Nanobody variants against a histidine kinase

Our target is a histidine kinase from a Chloroflexota bacterium, or possibly one domain of it.

Target sequence: MTDTAEHRAMADTAEQLRRLKNTIMGASHRLSLLSRSPELARESDTLRQIAMELQSNVEQLERLLASVRRGR

Starting nanobody, numbered sequentially along the chain: EVQLVESGGGLVQPGGSLRLSCAASGFTFSEYDMSWVRQAPGKGLEWIGRIKKSGSTLYNPSLKSLVTISRDNSKNTLYLQMNSLRAEDTATYYCARVQFDGEDINYWGQGTTVTVSS

Structure prediction before any mutation:
């Protein structure tokens, strides 16, 4: 395998992580919207907690992406 | 390949105003609804509002009097004008592309941080 093949494989992997991060952030956002819904008022605190836990995972993925791009 | 890059964040005094920009690339900007979302420290994501491809806007009622969303399709740029800022408006502000179903957001910028402090 050449250095170019390794660089492309790493770039593809980093892009997969970025897309997963974006997907999790989207889920966190939707849970935050649901937590403000009057139909789910009793569940609001639980939904907010889950949304915050997902956002914490997003932050962790952002740090991982920064490390991967630096070459670790 | 879709990229959203926010700018314009920084330190601002209470009562001040700030305009954030979001540069979009990698897609046909004029064909998508766009959204602003923020996250205050220790809090979850809070939806600010949406601007449709038509240019019409919908806002979070809690923020409606404080914010104005606009777009310039010729510059591929989304804007957020914020006025009468308070400490609780301290947050990271994200630009996002709304999926055409209107609810899902799978493309997010990195965010720009606004700190409201004297």
């Amino acid at each position: 395998m050449t250095d170019t093949a390794e660089h492309r494989a790493m770039a593809d992997t980093a892009e997969q992580l970025r897309r997963l991060k974006n997907t999790i952030m989207g889920a966190s956002h939707r849970l935050s919207l649901l937590s403000r819904s009057p139909e789910l008022a009793r569940e609001s605190d639980t939904l907010r907690q889950i949304a915050m836990e997902l956002q914490s995972n997003v932050e962790q993925l952002e740090r991982l992406l920064a490390s991967v791009r630096r070459g670790r | 390949e879709v990229q959203l890059v926010e700018s314009g964040g920084g330190l601002v005094q209470p009562g001040g105003s700030l305009r954030l920009s979001c540069a979009a690339s990698g897609f046909t900007f004029s064909e998508y609804d766009m959204s602003w979302v923020r996250q205050a420290p220790g809090k979850g994501l809070e939806w600010i509002g949406r601007i449709k491809k038509s240019g019409s806007t919908l806002y979070n009622p809690s923020l409606k009097s404080l914010v104005t969303i606009s777009r310039d399709n010729s510059k591929n740029t989304l804007y957020l004008q914020m006025n009468s800022l308070r400490a609780e408006d301290t947050a990271t502000y994200y630009c996002a592309r709304v999926q055409f179903d209107g609810e899902d957001i799978n493309y997010w910028g990195q965010g720009t941080t606004v700190t409201v402090s004297s």

Every structure and outcome here is a computational prediction, with no experiment to confirm it.

Round 1. We begin in the binder's CDR3 loop, changing valine 98 to isoleucine. The valine has no lasting contact with the target. The variant's predicted interaction keeps about the strength of the start, so we stay with valine. Isoleucine finds no partner either, which probably explains the result.

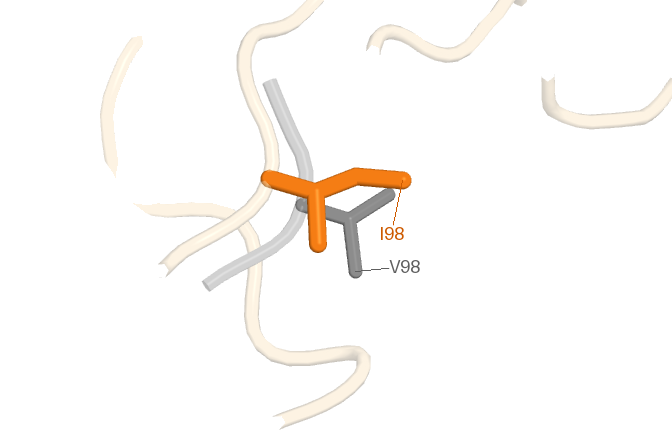
Valine 98 to isoleucine, with the old side chain gray and the new one orange; target residues, blue in close-ups, are too distant to appear. In every panel, a dashed line is a polar contact in that particular model; only those that persist from model to model count as bonds in the text.

Round 2. Next we change glutamate 103 to methionine and tyrosine 107 to tryptophan. The originals rest against the target's Arg30 and Arg19, respectively. All told, the variant is predicted to bind much as before, and we keep neither substitution. Methionine only grazes Arg30, while tryptophan spreads over target residues Arg18, Arg19 and Asn22, extra contact that brings no net gain.

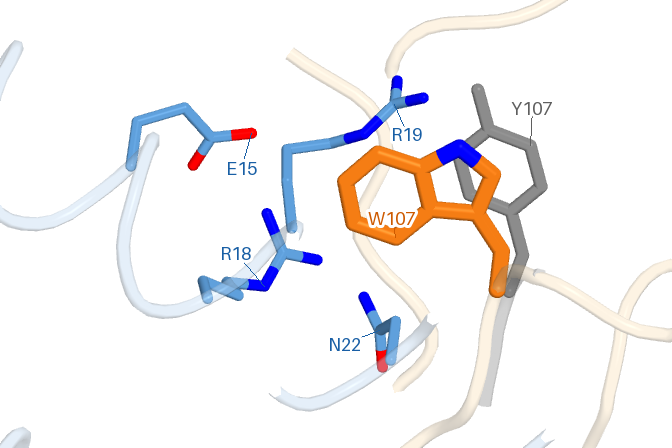
Tyrosine 107 to tryptophan, with target Glu15, Arg18, Arg19 and Asn22.

Round 3. Now take glutamate 103 to aspartate and isoleucine 105 to glutamine. The glutamate leans on the target's Arg30, the isoleucine on its His29. Adding this pair is expected to make binding far weaker, so we drop it. The variant cannot be placed reliably on the target. Losing a hydrophobic side chain at 105 may be responsible, but the two effects are not separated.

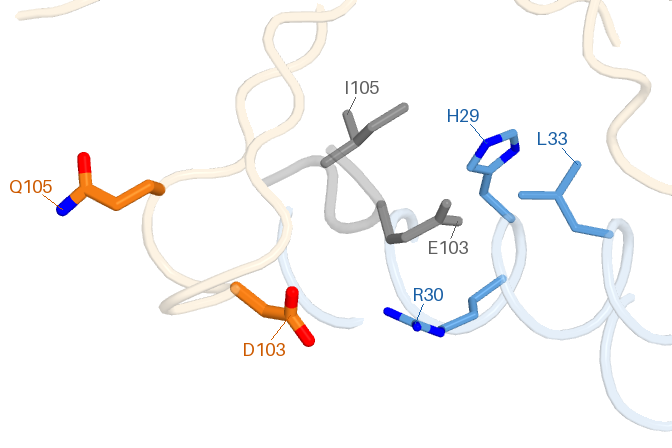
Glutamate 103 to aspartate and isoleucine 105 to glutamine, laid onto the earlier pose beside target His29, Arg30 and Leu33.

Round 4. We change glutamate 103 to leucine, again beside the target's Arg30, and asparagine 106 to aspartate, where the binder brushes target Asn22 and Thr23. The predicted effect is to reduce binding sharply, and the start remains the best design so far. No trustworthy arrangement emerges, so contacts cannot tell us which substitution is at fault.

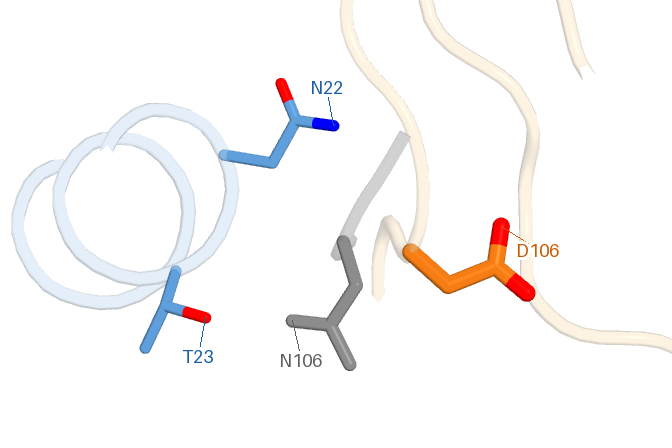
Asparagine 106 to aspartate, with target Asn22 and Thr23.

Round 5. Here we change leucine 58 to glutamate, in CDR2, and asparagine 106 to glutamine. The leucine has no regular partner, and the asparagine just reaches the target's Asn22 and Thr23. The modelled interaction gains strength, and we carry both forward. Gln106 hydrogen-bonds to Thr23 and, through its backbone, to Asn22. The binder's Asp104 also settles against target Gly26, while its Ile105 eases off target His29. Glutamine's extra reach plausibly helps, though Glu58, still without steady contact, may contribute.

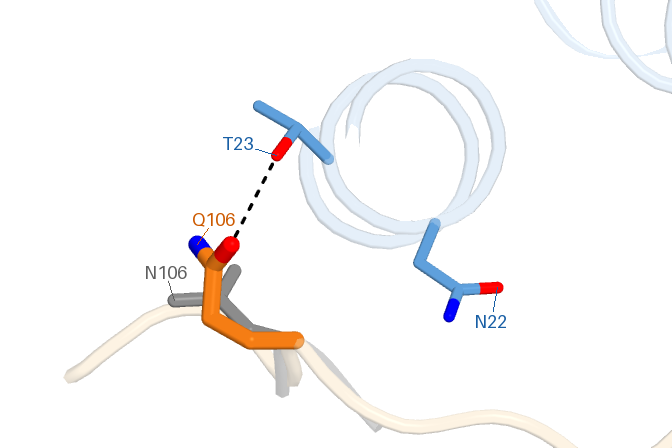
Asparagine 106 to glutamine, with target Asn22 and Thr23.

Round 6. We try glycine 102 to threonine with aspartate 104 to asparagine. The glycine skims the target's Arg30, while the aspartate forms a salt bridge with that arginine and lies against target Gly26. Altogether, the variant is predicted to bind more weakly, and we leave it. Asn104 holds Arg30 by a hydrogen bond alone, Thr102 grazes target His29, and the binder's Gln106 loses its bond to target Thr23. The missing charge pair is a likely cause, though threonine may share the blame.

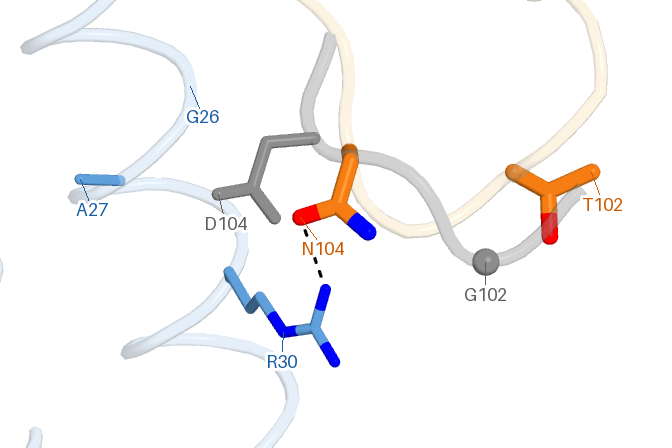
Aspartate 104 to asparagine and glycine 102 to threonine, with target Gly26, Ala27 and Arg30.

Round 7. This time glycine 102 to threonine comes with glutamine 106 to aspartate. The glycine lightly touches the target's Arg30, and the glutamine bonds to its Asn22 and Thr23. These substitutions are expected to make binding much weaker, so neither stays. Thr102 remains at the edge of Arg30, but Asp106 has no stable contact. The binder's Trp108 loses its bond to the backbone of Asn22, and its Asp104 leaves target Gly26, although its Ile105 returns to target His29. A short, charged side chain seems poorly suited to position 106.

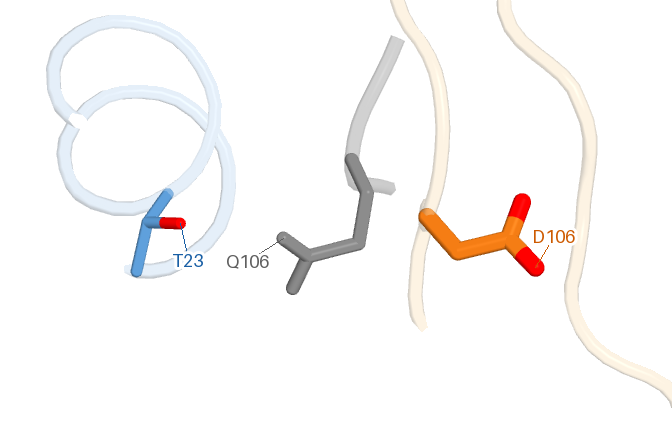
Glutamine 106 to aspartate, with target Thr23.

Round 8. Consider isoleucine 105 to leucine with tyrosine 107 to phenylalanine. Both originals brush the target's Asn22, and the isoleucine also skims its Gly26 and His29. What this does to predicted binding is reduce it greatly, and we discard the pair. There is no dependable model of the complex to inspect, but leucine's different branching might disturb the loop.

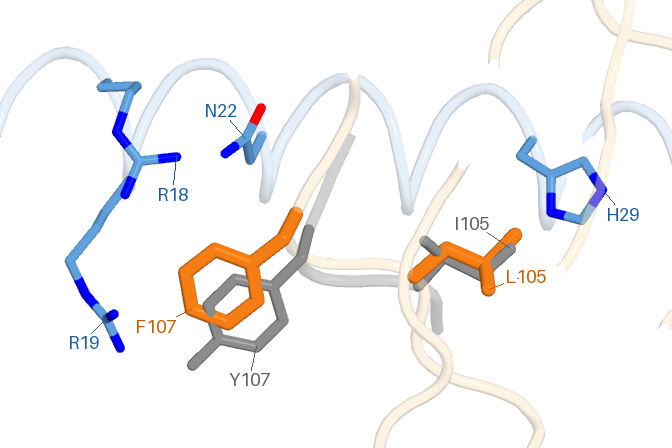
Isoleucine 105 to leucine and tyrosine 107 to phenylalanine, with target Arg18, Arg19, Asn22 and His29.

Round 9. Now we pair phenylalanine 100 to serine with tyrosine 107 to phenylalanine. Phe100 has no persistent target contact, and Tyr107 just meets the target's Asn22. The computed interaction gains strength over the best design so far, and both substitutions stay. Neither new residue steadily touches the target, so contacts do not explain the gain. Since Phe107 is tolerated here, suspicion for round 8 falls on the leucine.

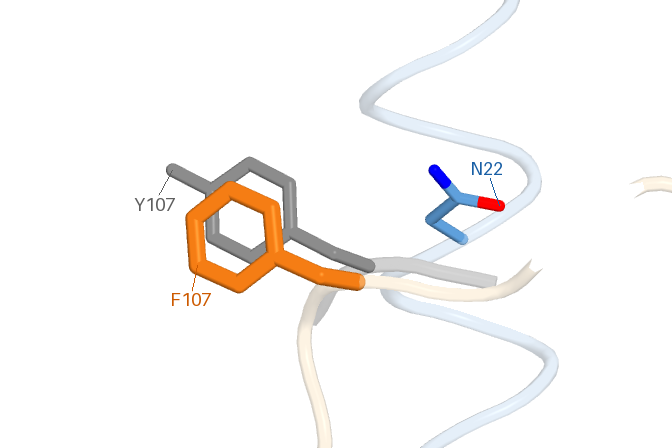
Tyrosine 107 to phenylalanine, with target Asn22.

Round 10. We return phenylalanine 107 to tyrosine, at a position currently clear of the target. Overall, the variant is predicted to bind about the same, and phenylalanine stays. Tyrosine finds no steady partner, and the binder's Leu45 loses contact with target Ser28 and a backbone hydrogen bond to target Ser32, at no evident cost. This suggests that Ser100 supplies the gain in round 9, perhaps through loop shape.

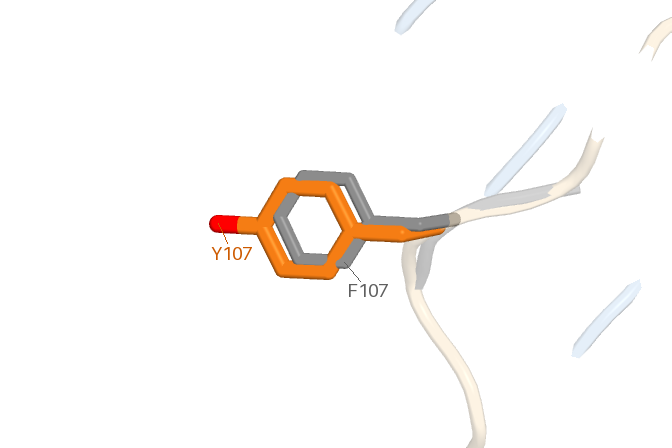
Phenylalanine 107 to tyrosine, with no target residue near enough to draw.

Round 11. Next come aspartate 104 to glutamate and isoleucine 105 to leucine. The aspartate pairs with the target's Arg30 and rests on its Gly26; the isoleucine grazes target Asn22, Gly26 and His29. Adding these is expected to make binding far weaker, and we keep neither. The binder's placement becomes uncertain even though charge is conserved. Leucine is again a suspect, so we cannot judge glutamate's extra length separately.

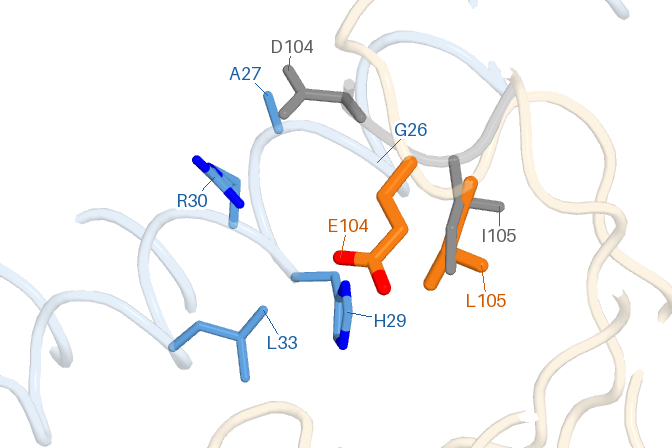
Aspartate 104 to glutamate and isoleucine 105 to leucine, with target Gly26, Ala27, His29, Arg30 and Leu33.

Round 12. We change glutamate 103 to glycine. At this point the glutamate's backbone hydrogen-bonds to the target's Arg30. Relative to the best design so far, the effect is to improve predicted binding, and we adopt it. Gly103 hardly touches Arg30, but the backbone of its neighbour Gly102 now makes the bond. Glycine's flexibility may let the loop fit the arginine more comfortably.

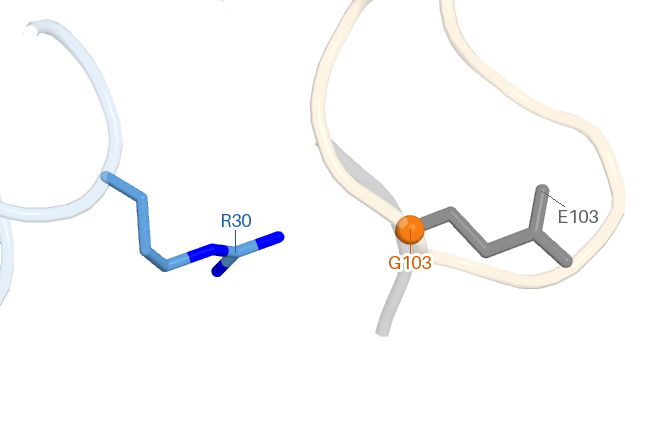
Glutamate 103 to glycine, with target Arg30.

Round 13. In this new setting we repeat phenylalanine 107 to tyrosine, with the ring now brushing the target's Asn22. The modelled interaction keeps roughly the same strength, so Phe107 remains. Tyrosine makes the same glancing contact, and its hydroxyl apparently adds nothing.

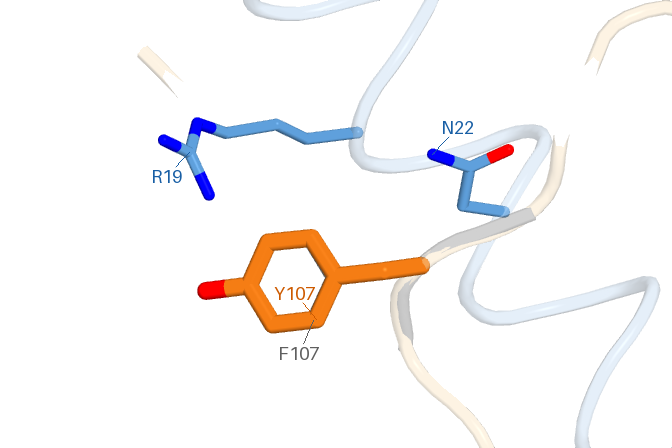
Phenylalanine 107 to tyrosine, with target Arg19 and Asn22.

Round 14. Now take aspartate 104 to phenylalanine. The aspartate lies against the target's Gly26 and Arg30, forming a salt bridge with the latter. All told, the variant is predicted to bind far more weakly, and we keep aspartate. No reliable complex emerges. The likely reason is that a bulky, neutral ring cannot replace a small acid beside the arginine.

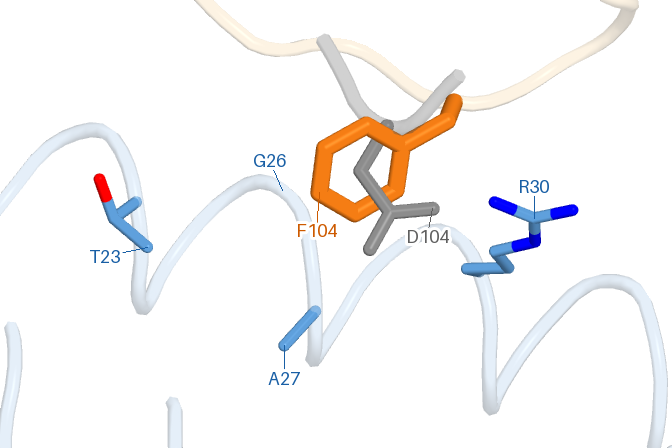
Aspartate 104 to phenylalanine, with target Thr23, Gly26, Ala27 and Arg30.

Round 15. We combine aspartate 104 to asparagine with glutamine 106 to aspartate. Asp104 engages the target's Gly26 and Arg30, and Gln106 bonds to its Thr23. The pair is expected to make binding much weaker, so we set it aside. The new contacts are too uncertain to read, but moving the negative charge along the loop probably sacrifices both polar links, consistent with rounds 6 and 7.

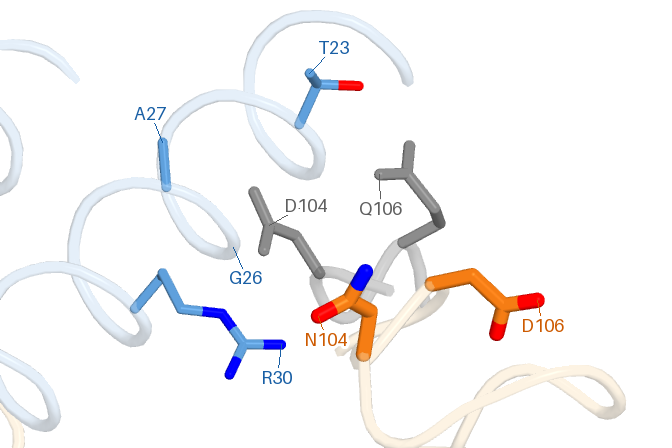
Aspartate 104 to asparagine and glutamine 106 to aspartate, laid onto the earlier pose beside target Thr23, Gly26, Ala27 and Arg30.

Round 16. We change tyrosine 32 to alanine, in CDR1, and glutamine 99 to aspartate, in CDR3. Neither original has a consistent target contact. What this does to computed binding is reduce it sharply, and both are rejected. The replacements find no steady partners either, yet the binder's Gly102 loses its backbone bond to target Arg30. One or both originals may help hold the loop in shape.

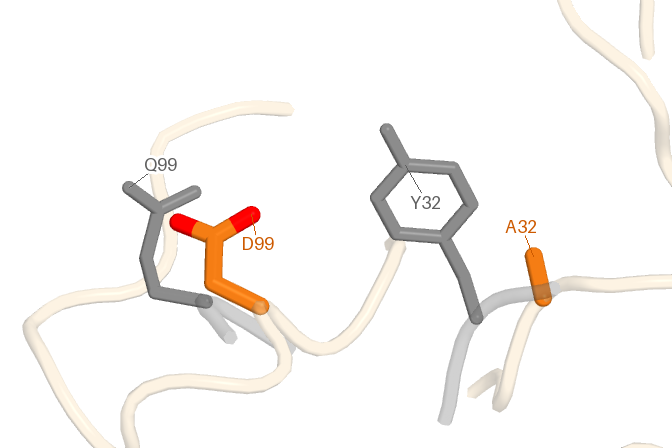
Tyrosine 32 to alanine and glutamine 99 to aspartate, with no target residue near enough to draw.

The best design overall comes from round 12 and carries Glu58, Ser100, Gly103, Gln106 and Phe107. Its predicted binding is far better than the start's, with moderate confidence in the modelled interface.

Final sequence: EVQLVESGGGLVQPGGSLRLSCAASGFTFSEYDMSWVRQAPGKGLEWIGRIKKSGSTEYNPSLKSLVTISRDNSKNTLYLQMNSLRAEDTATYYCARVQSDGGDIQFWGQGTTVTVSS

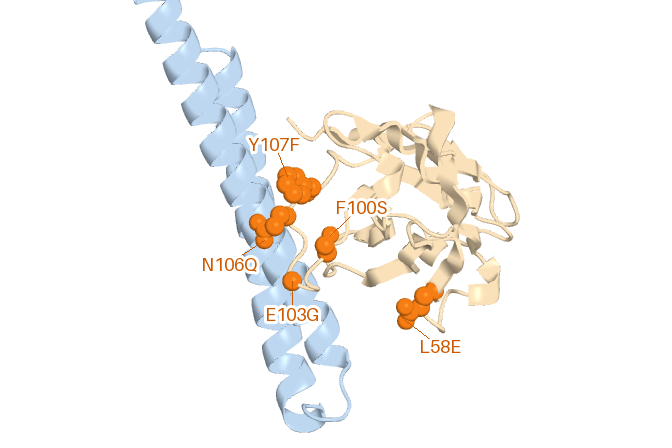
The whole final complex, with the target pale blue, the binder pale orange and side chains that differ from the start as orange spheres.

So what does this target want? The predictions favor a largely hydrophobic framework face against its helices. The binder's Val37, Leu45, Trp47 and Trp108 surround target His29, and its Leu45, Tyr94 and Trp108 cover target Met25. Binder residues Glu1, Gln39 and Asn60 add polar links to the target's Arg18, Gln55 and Arg36, respectively, though Glu1 also sits near the like charge of target Glu15. None of these binder positions is varied here, so their roles rest on the model alone.

In CDR3, the predictions favor aspartate at 104 for the target's Arg30, flexible glycines at 102 and 103 beside it, and glutamine at 106 to reach target Thr23. Serine appears preferable to phenylalanine at 100, while phenylalanine and tyrosine serve about equally at 107. They argue against a bulky, neutral residue at 104. On the less certain evidence of paired substitutions, they also argue against asparagine at 104, aspartate at 106, replacing Ile105, and changing Tyr32 and Gln99 together, even though those two make no steady contact with the target.